Researcher: This target sets an awkward chemical problem. It offers a binder aromatic side chains, a proline, and both positive and negative charges, all within one surface. A binder must cover the greasy parts without leaving the charges unpaired. What are we working with?

Modeller: The target is the PBS lyase HEAT domain protein repeat-containing protein from Methanomicrobiaceae, and the binder is an 84-residue minibinder. HEAT repeats are paired helices that stack into an extended surface. Everything said here about structure or binding comes from computer prediction, and none of it has been measured.

Researcher: Here are the sequences.
Target: MCKSERIGLLIEGLYGPDKAERAKCIEELVECGKTAVIPLINLLDDDSWVIRYRAAEALGLIGDERALSALTGSLHDEKDHVRYMAAKGLGMFGQKESSISLLPLLRDKNEYVRRITAVSLGNIGVSSSAKAALETAVKIEKDSSALDAMKQALEKIS
Starting binder: MSIEEQMRVVAGQQRAVRRRIREVERELAGYRRQIAALPGGARRERRRLRRLGGRADAELDWLEVAQEHLAQVARFLEAQRAAQ
How does the starting binder sit on the target?

Modeller: Mostly through its second helix. The binder's Asp57 and Asp61 pair with the target's Lys19 and Arg54, and Asp57 also reaches Arg22. Further along, the binder's Trp62 and Val65 lie against the target's Tyr84 and Tyr112. From the first helix, the binder's Leu28 and Arg32 meet the target's Pro17.

Researcher: The first step combines Ala66 to Gly with Phe76 to Tyr, both on the binder's second helix. Will this pair let the binder engage the target more strongly?

Modeller: Yes, more strongly, according to the prediction, and the pair enters the working design. Ala66 rested on the target's Tyr112, and Gly66 hardly reaches it. Tyr76 stays against the target's Ser144, as Phe76 did. Tyrosine's hydroxyl may suit that polar neighbour better, but the two substitutions came together and can't be credited separately.

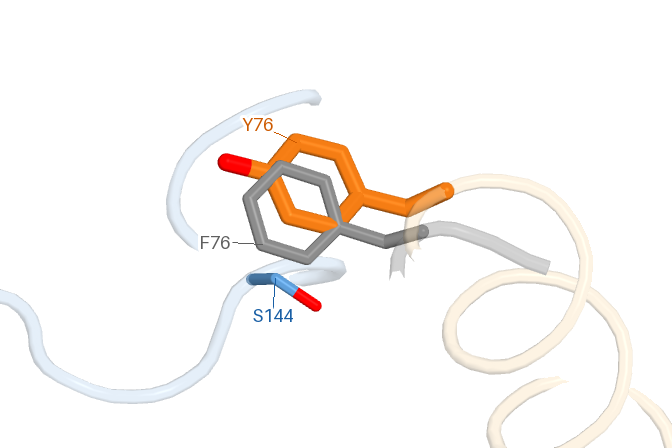
The Phe76 to Tyr substitution beside the target's Ser144, with the old side chain in gray, the new one in orange and the target in blue. Throughout, dashed lines are the polar contacts of just the one model drawn; the discussion ignores those that don't recur across predictions.

Researcher: Next, four on the second helix: Arg55 to Val, Asp57 to Tyr, Asp61 to Phe and Trp62 to Tyr. If you can, please tell me: does the binder become less sticky toward the target?

Modeller: Yes, far less sticky in the prediction, so the working design stays as it was. Asp57 and Asp61 lose their salt bridges to the target's Lys19, Arg22 and Arg54. Tyr57 finds no steady partner, while Phe61 lands among the target's Tyr53, His81, Tyr84 and Met85. Val55 loses Arg55's contact with the target's Trp49 and Val50, and Tyr62 no longer touches Tyr84. The whole binder also shifts. Leaving the target's positive charges unpaired is a likely cost, though four changes at once hide each one's share.

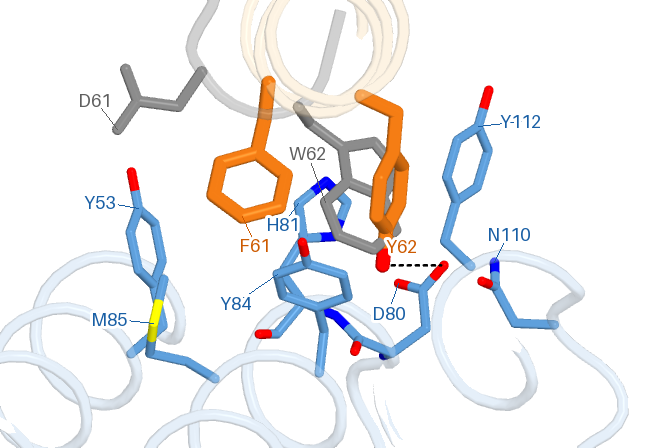
Trp62 to Tyr and Asp61 to Phe, near the target's Tyr53, His81, Tyr84 and Tyr112.

Researcher: Now a single substitution, Arg51 to Asp, which reverses a charge on the second helix. Would ordering it give me a better binder than I have now?

Modeller: Yes, a better binder by prediction, and Asp51 joins the working design. Arg51 had a salt bridge with the target's Glu12 and lay against Tyr15. Asp51 hydrogen-bonds to the target's Ser48 instead. The neighbouring Arg50 of the binder turns to Glu12's backbone and to Tyr15, giving up its salt bridge with the target's Glu21. The gain belongs to this one substitution, but contacts are both won and lost, and they don't plainly explain it.

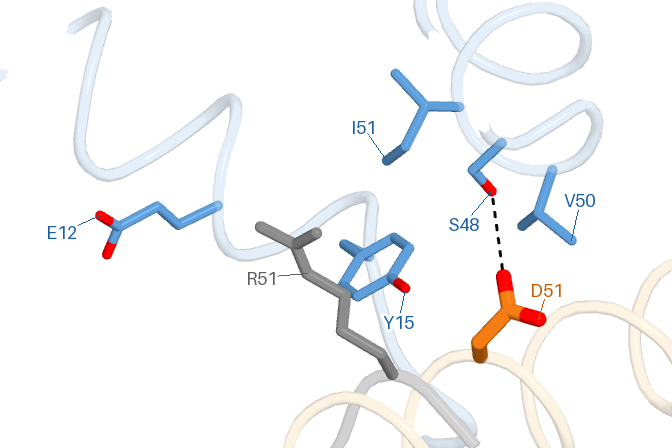
Arg51 to Asp, with the target's Glu12, Tyr15 and Ser48 nearby.

Researcher: The following step has Arg32 to Val on the first helix, with Arg50 to Thr, Gly54 to His and Glu64 to Gln on the second. Is this variant predicted to bind the target more strongly?

Modeller: No, it appears to bind more weakly, and the working design is kept. His54 gains a good deal, resting on the target's Tyr15, Arg22 and Val50 and hydrogen-bonding to Arg22 and to Gly16's backbone. Elsewhere Val32 drops Arg32's contact with the target's Pro17, and Thr50 trades Tyr15 and Glu12's backbone for Pro17. Gln64, being neutral, can't keep Glu64's salt bridge with the target's Lys19. That lost charge pair may matter, but the pose moves too, and no single change can be blamed.

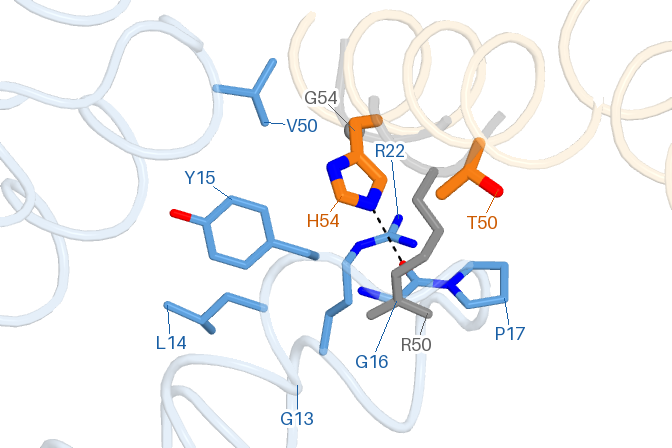
Gly54 to His and Arg50 to Thr, around the target's Tyr15, Gly16, Pro17 and Arg22.

Researcher: Then Gln13 to Arg on the first helix, plus Gln67 to Arg, Ala71 to Gly and Val73 to Ala on the second. Will this set let the binder engage the target more strongly?

Modeller: Yes, more strongly in the prediction, and all four are carried forward. Gln13 had no steady contact, whereas Arg13 forms a salt bridge with the target's Glu111. Arg67 and Gly71 touch nothing steadily, as before, and Ala73 only grazes the target's Ser144 and Ser145. The new charge pair is the obvious candidate for the gain, but this step alone can't prove it.

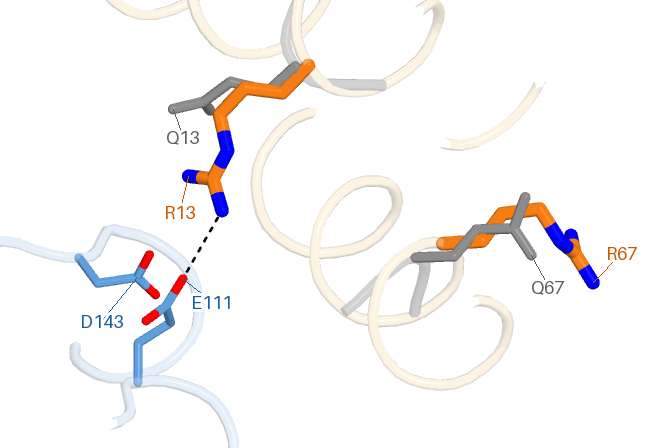
Gln13 to Arg and Gln67 to Arg, with the target's Glu111 and Asp143; the old binder is laid onto the new pose.

Researcher: Next come Leu28 to Arg on the first helix and Arg55 to Gln, Glu59 to Tyr and Leu77 to Met on the second. If you can, please tell me: is this binder less sticky toward the target?

Modeller: Yes, less sticky by prediction, and the working design is unchanged. Leu28 sat on the target's Pro17, while Arg28 comes close to Lys19, which is also positive. That repulsion is a plausible cost. Gln55 still touches the target's Val50 and adds Trp49. Tyr59 swaps Glu59's hydrogen bond to His81 for one to Lys79, and rests on His81. Met77 loses Leu77's hold on Ser144. The pose shifts and Arg13's salt bridge breaks, so the blame stays shared.

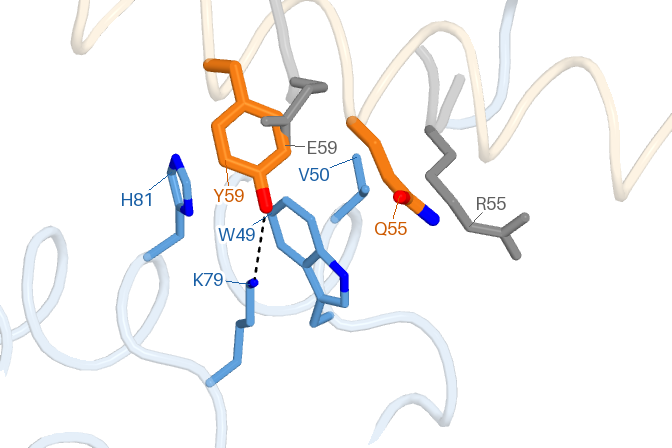
Arg55 to Gln and Glu59 to Tyr, near the target's Trp49, Val50, Lys79 and His81.

Researcher: A lone substitution now: Val65 to Asn, in the middle of the second helix. Would ordering it give me a better binder than I have now?

Modeller: No, a far worse binder, the prediction says, so Val65 stays in the working design. Val65 packs against two target tyrosines, Tyr84 and Tyr112. Asn65 hydrogen-bonds to Tyr84 but no longer packs on either. A polar side chain probably pays to give up water between those rings, and one hydrogen bond seems not to repay it.

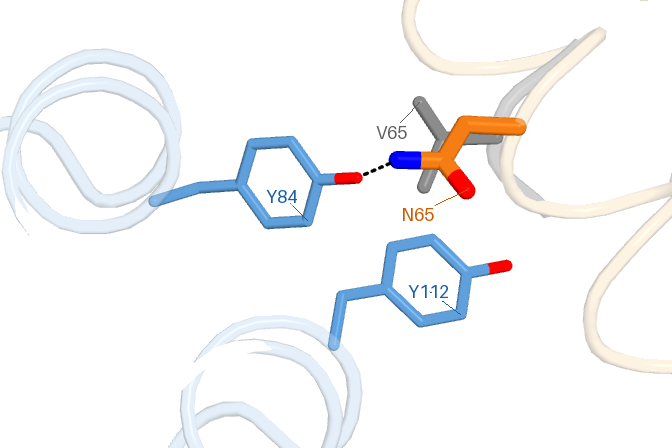
Val65 to Asn, facing the target's Tyr84 and Tyr112.

Researcher: Back to the first helix, with Arg13 to His by itself. Is this variant predicted to bind the target more strongly?

Modeller: No, it appears to bind more weakly, and the working design keeps Arg13. His13 makes no steady contact, so the salt bridge with the target's Glu111 is gone. Histidine is shorter and often uncharged, which probably makes it a poor stand-in. The binder's Arg50 does pick up a salt bridge with the target's Glu12, but that doesn't rescue the prediction.

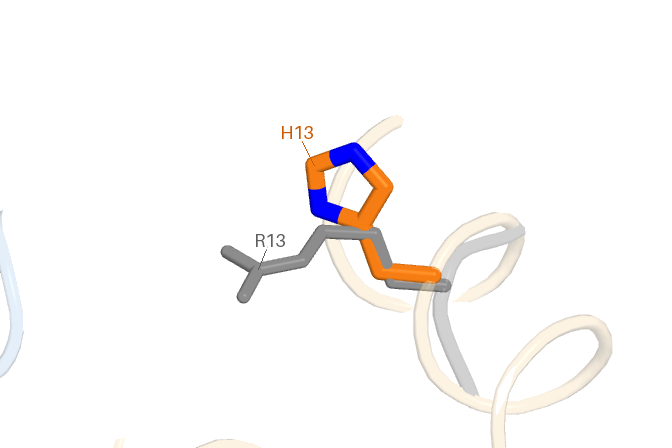
Arg13 to His, with the old binder laid onto the new pose; no target residue is close enough to be drawn.

Researcher: What about the two aspartates of the second helix, as Asp57 to Thr and Asp61 to Tyr? Will that let the binder engage the target more strongly?

Modeller: No, far less strongly, as predicted, and both aspartates remain. Asp57 bridged the target's Arg22 and Arg54, and Asp61 bridged Arg54. Thr57 keeps only packing on Arg22 and a hydrogen bond to Arg54. Tyr61 turns to the target's Tyr84 and Lys88. With both negative charges gone, the arginines probably lose their best partners, though the pose shifts as well and the two changes aren't separated.

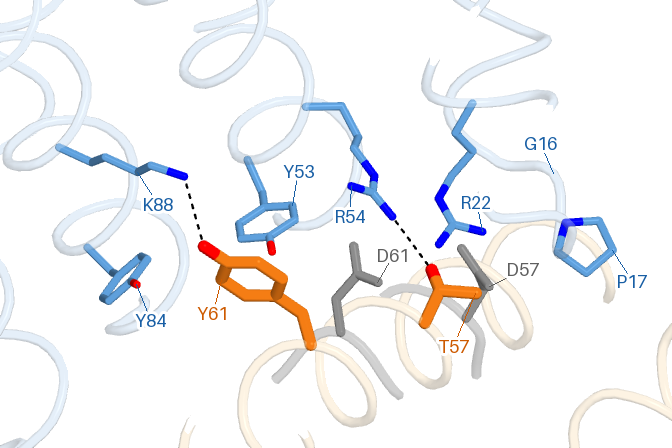
Asp61 to Tyr and Asp57 to Thr, among the target's Arg22, Arg54, Tyr84 and Lys88.

Researcher: Suppose the charge stays but the side chain grows: Asp57 to Glu, with Gln72 to Asn further along. If you can, please tell me: does the binder become less sticky toward the target?

Modeller: No, about equally sticky by prediction, and the working design stands. Glu57 keeps the salt bridge to the target's Arg22, loses the one to Arg54, and lies against Pro17 and Lys19. Asn72, like Gln72, only skims the target's Arg115 and Ser145. The retained negative charge may be why so little changes.

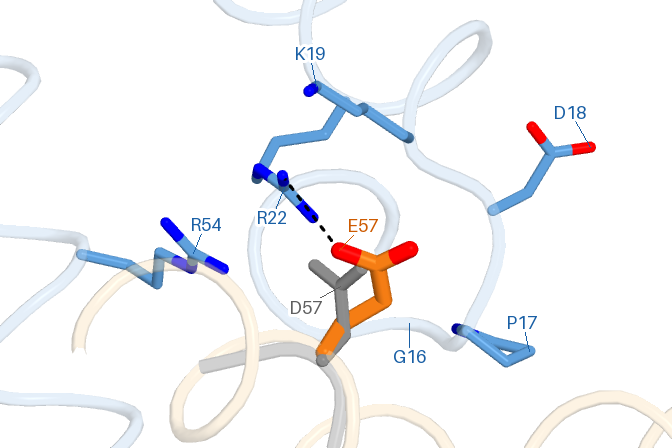
Asp57 to Glu, near the target's Pro17, Lys19, Arg22 and Arg54.

Researcher: Another set of four on the second helix: Arg50 to Asn, Gly54 to Arg, Arg55 to Met and Ala58 to Gln. Would ordering it give me a better binder than I have now?

Modeller: No, a far worse one in the prediction, and none of the four is kept. Asn50 still rests on the target's Pro17, and Met55 barely meets Val50. Gln58 keeps Ala58's contacts with Trp49, Val50 and Tyr53 and adds a hydrogen bond to Arg54. Arg54 of the binder packs on the target's Tyr15 and Arg22, so two positive side chains meet, a possible cost. Contacts from the binder's Leu28 and Arg32 to Pro17 also vanish. The step doesn't say which change weighs most.

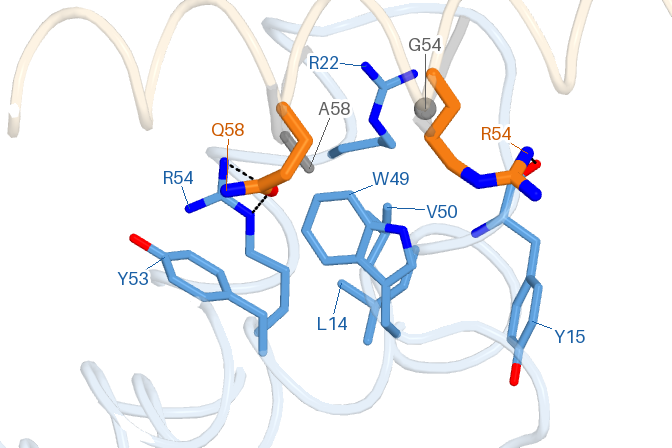
Ala58 to Gln and Gly54 to Arg, with the target's Tyr15, Arg22, Trp49 and Arg54.

Researcher: Two tyrosines this time, Asp57 to Tyr and Gln72 to Tyr. Is this variant predicted to bind the target more strongly?

Modeller: No, it appears comparable, and the working design is retained. Tyr57 gives up the salt bridges to the target's Arg22 and Arg54 but packs on Lys19 and Arg22. Tyr72 settles on the target's Arg115, which Gln72 only brushed. The new packing may offset the lost charge pairs, so a negative charge at 57 doesn't look indispensable.

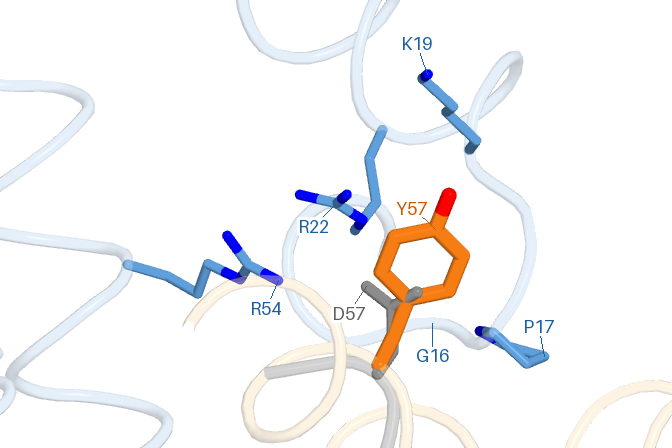
Asp57 to Tyr, beside the target's Lys19, Arg22 and Arg54.

Researcher: And Arg50 to Ile, alone? Will it let the binder engage the target more strongly?

Modeller: No, about as strongly, the prediction suggests, and Arg50 stays. Arg50 packs on the target's Pro17, while Ile50 only skims Tyr15, Gly16 and Pro17. Arg50 has no salt bridge in the working design, which may be why losing its charge costs little.

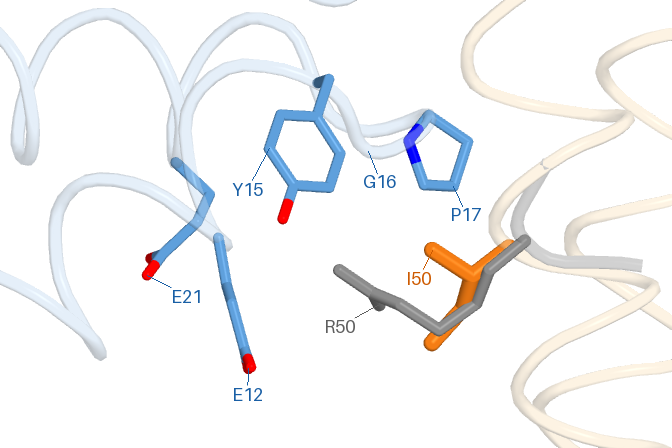
Arg50 to Ile, near the target's Tyr15, Gly16 and Pro17.

Researcher: Now Arg32 to Phe on the first helix, with Asp57 to Thr, Val65 to Met and Glu68 to Trp on the second. If you can, please tell me: does the binder become less sticky toward the target?

Modeller: Yes, far less sticky by prediction, and the working design holds. Phe32 packs on the target's Gly16 and Pro17 but can't make Arg32's hydrogen bond to Pro17's backbone. Thr57 again swaps salt bridges for packing on Arg22 and a hydrogen bond to Arg54. Met65 still covers Tyr84 and Tyr112, and Trp68 has no steady contact, like Glu68 before it. These contacts don't account for so large a drop, and the four changes can't be told apart.

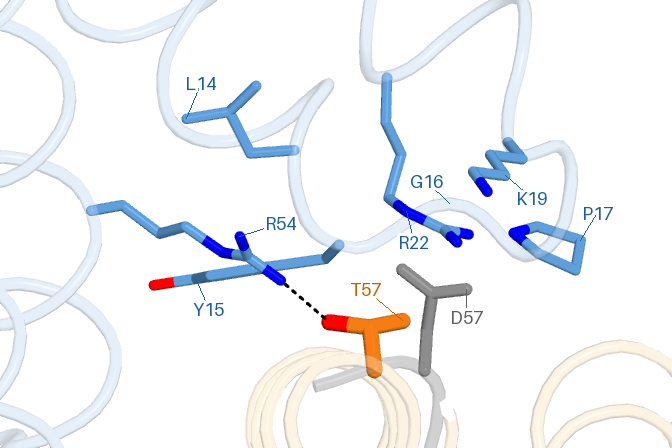
Asp57 to Thr, around the target's Pro17, Lys19, Arg22 and Arg54.

Researcher: Take Asp57 to Asn on its own, then. Would ordering it give me a better binder than I have now?

Modeller: No, an equivalent binder by prediction, so Asp57 stays. Asn57 loses the salt bridges to the target's Arg22 and Arg54. It packs on Pro17 and hydrogen-bonds to the backbone of Gly16 and Pro17 instead. Those polar contacts may make up for the missing charge.

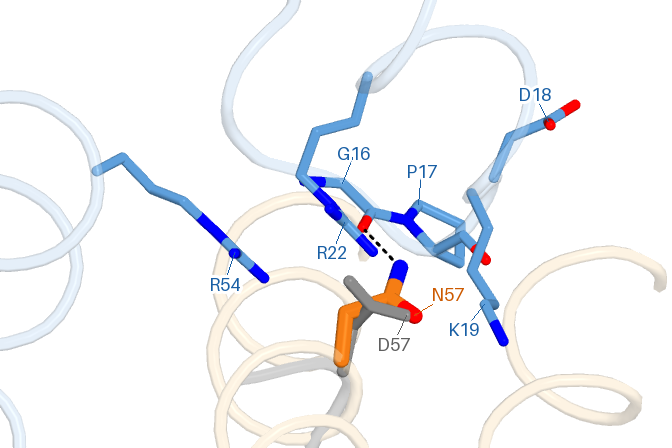
Asp57 to Asn, with the target's Gly16, Pro17, Arg22 and Arg54.

Researcher: Which design comes out best overall?

Modeller: The one that gained Arg13, Arg67, Gly71 and Ala73, on top of Asp51, Gly66 and Tyr76. It is predicted to bind far better than the starting binder.
Final binder: MSIEEQMRVVAGRQRAVRRRIREVERELAGYRRQIAALPGGARRERRRLRDLGGRADAELDWLEVGREHLGQAARYLEAQRAAQ

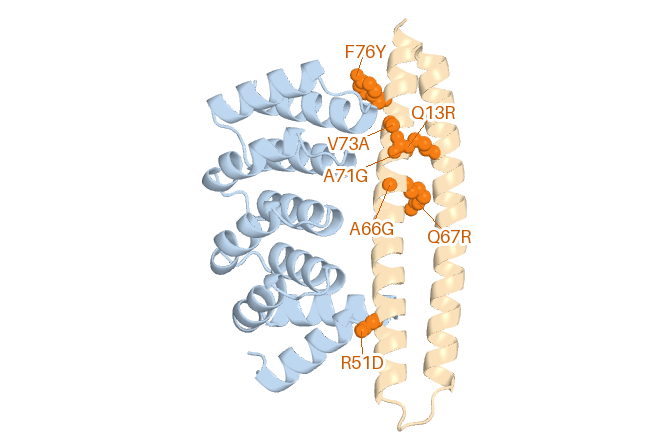
The whole final complex, target in pale blue and binder in pale orange, with the side chains that differ from the start as orange spheres.

Researcher: So what does this target want from a binder?

Modeller: The predictions favor a greasy side chain at 65, between the target's Tyr84 and Tyr112; asparagine there, tested alone, is costly. They favor arginine over histidine at 13, opposite Glu111, and aspartate over arginine at 51, near Ser48.

Position 61 probably wants its aspartate for the target's Arg54, and 62 its broad tryptophan over His81, Tyr84 and Tyr112. Their replacements fell only in company, so that advice is tentative. So is keeping leucine at 28, away from an added positive charge near Lys19, and arginine at 32, against Pro17.

Researcher: And where is there freedom?

Modeller: Position 50 accepts isoleucine, and 57 accepts asparagine, with glutamate and tyrosine also level in paired steps. Threonine at 57 appears only in groups that fall far, so it remains unresolved. At 54, histidine and arginine both gain contacts within weaker designs, a reminder that more contacts needn't mean stronger predicted binding. Above all, avoid burying unpaired polar groups between the tyrosines, and avoid stripping several charge pairs at once.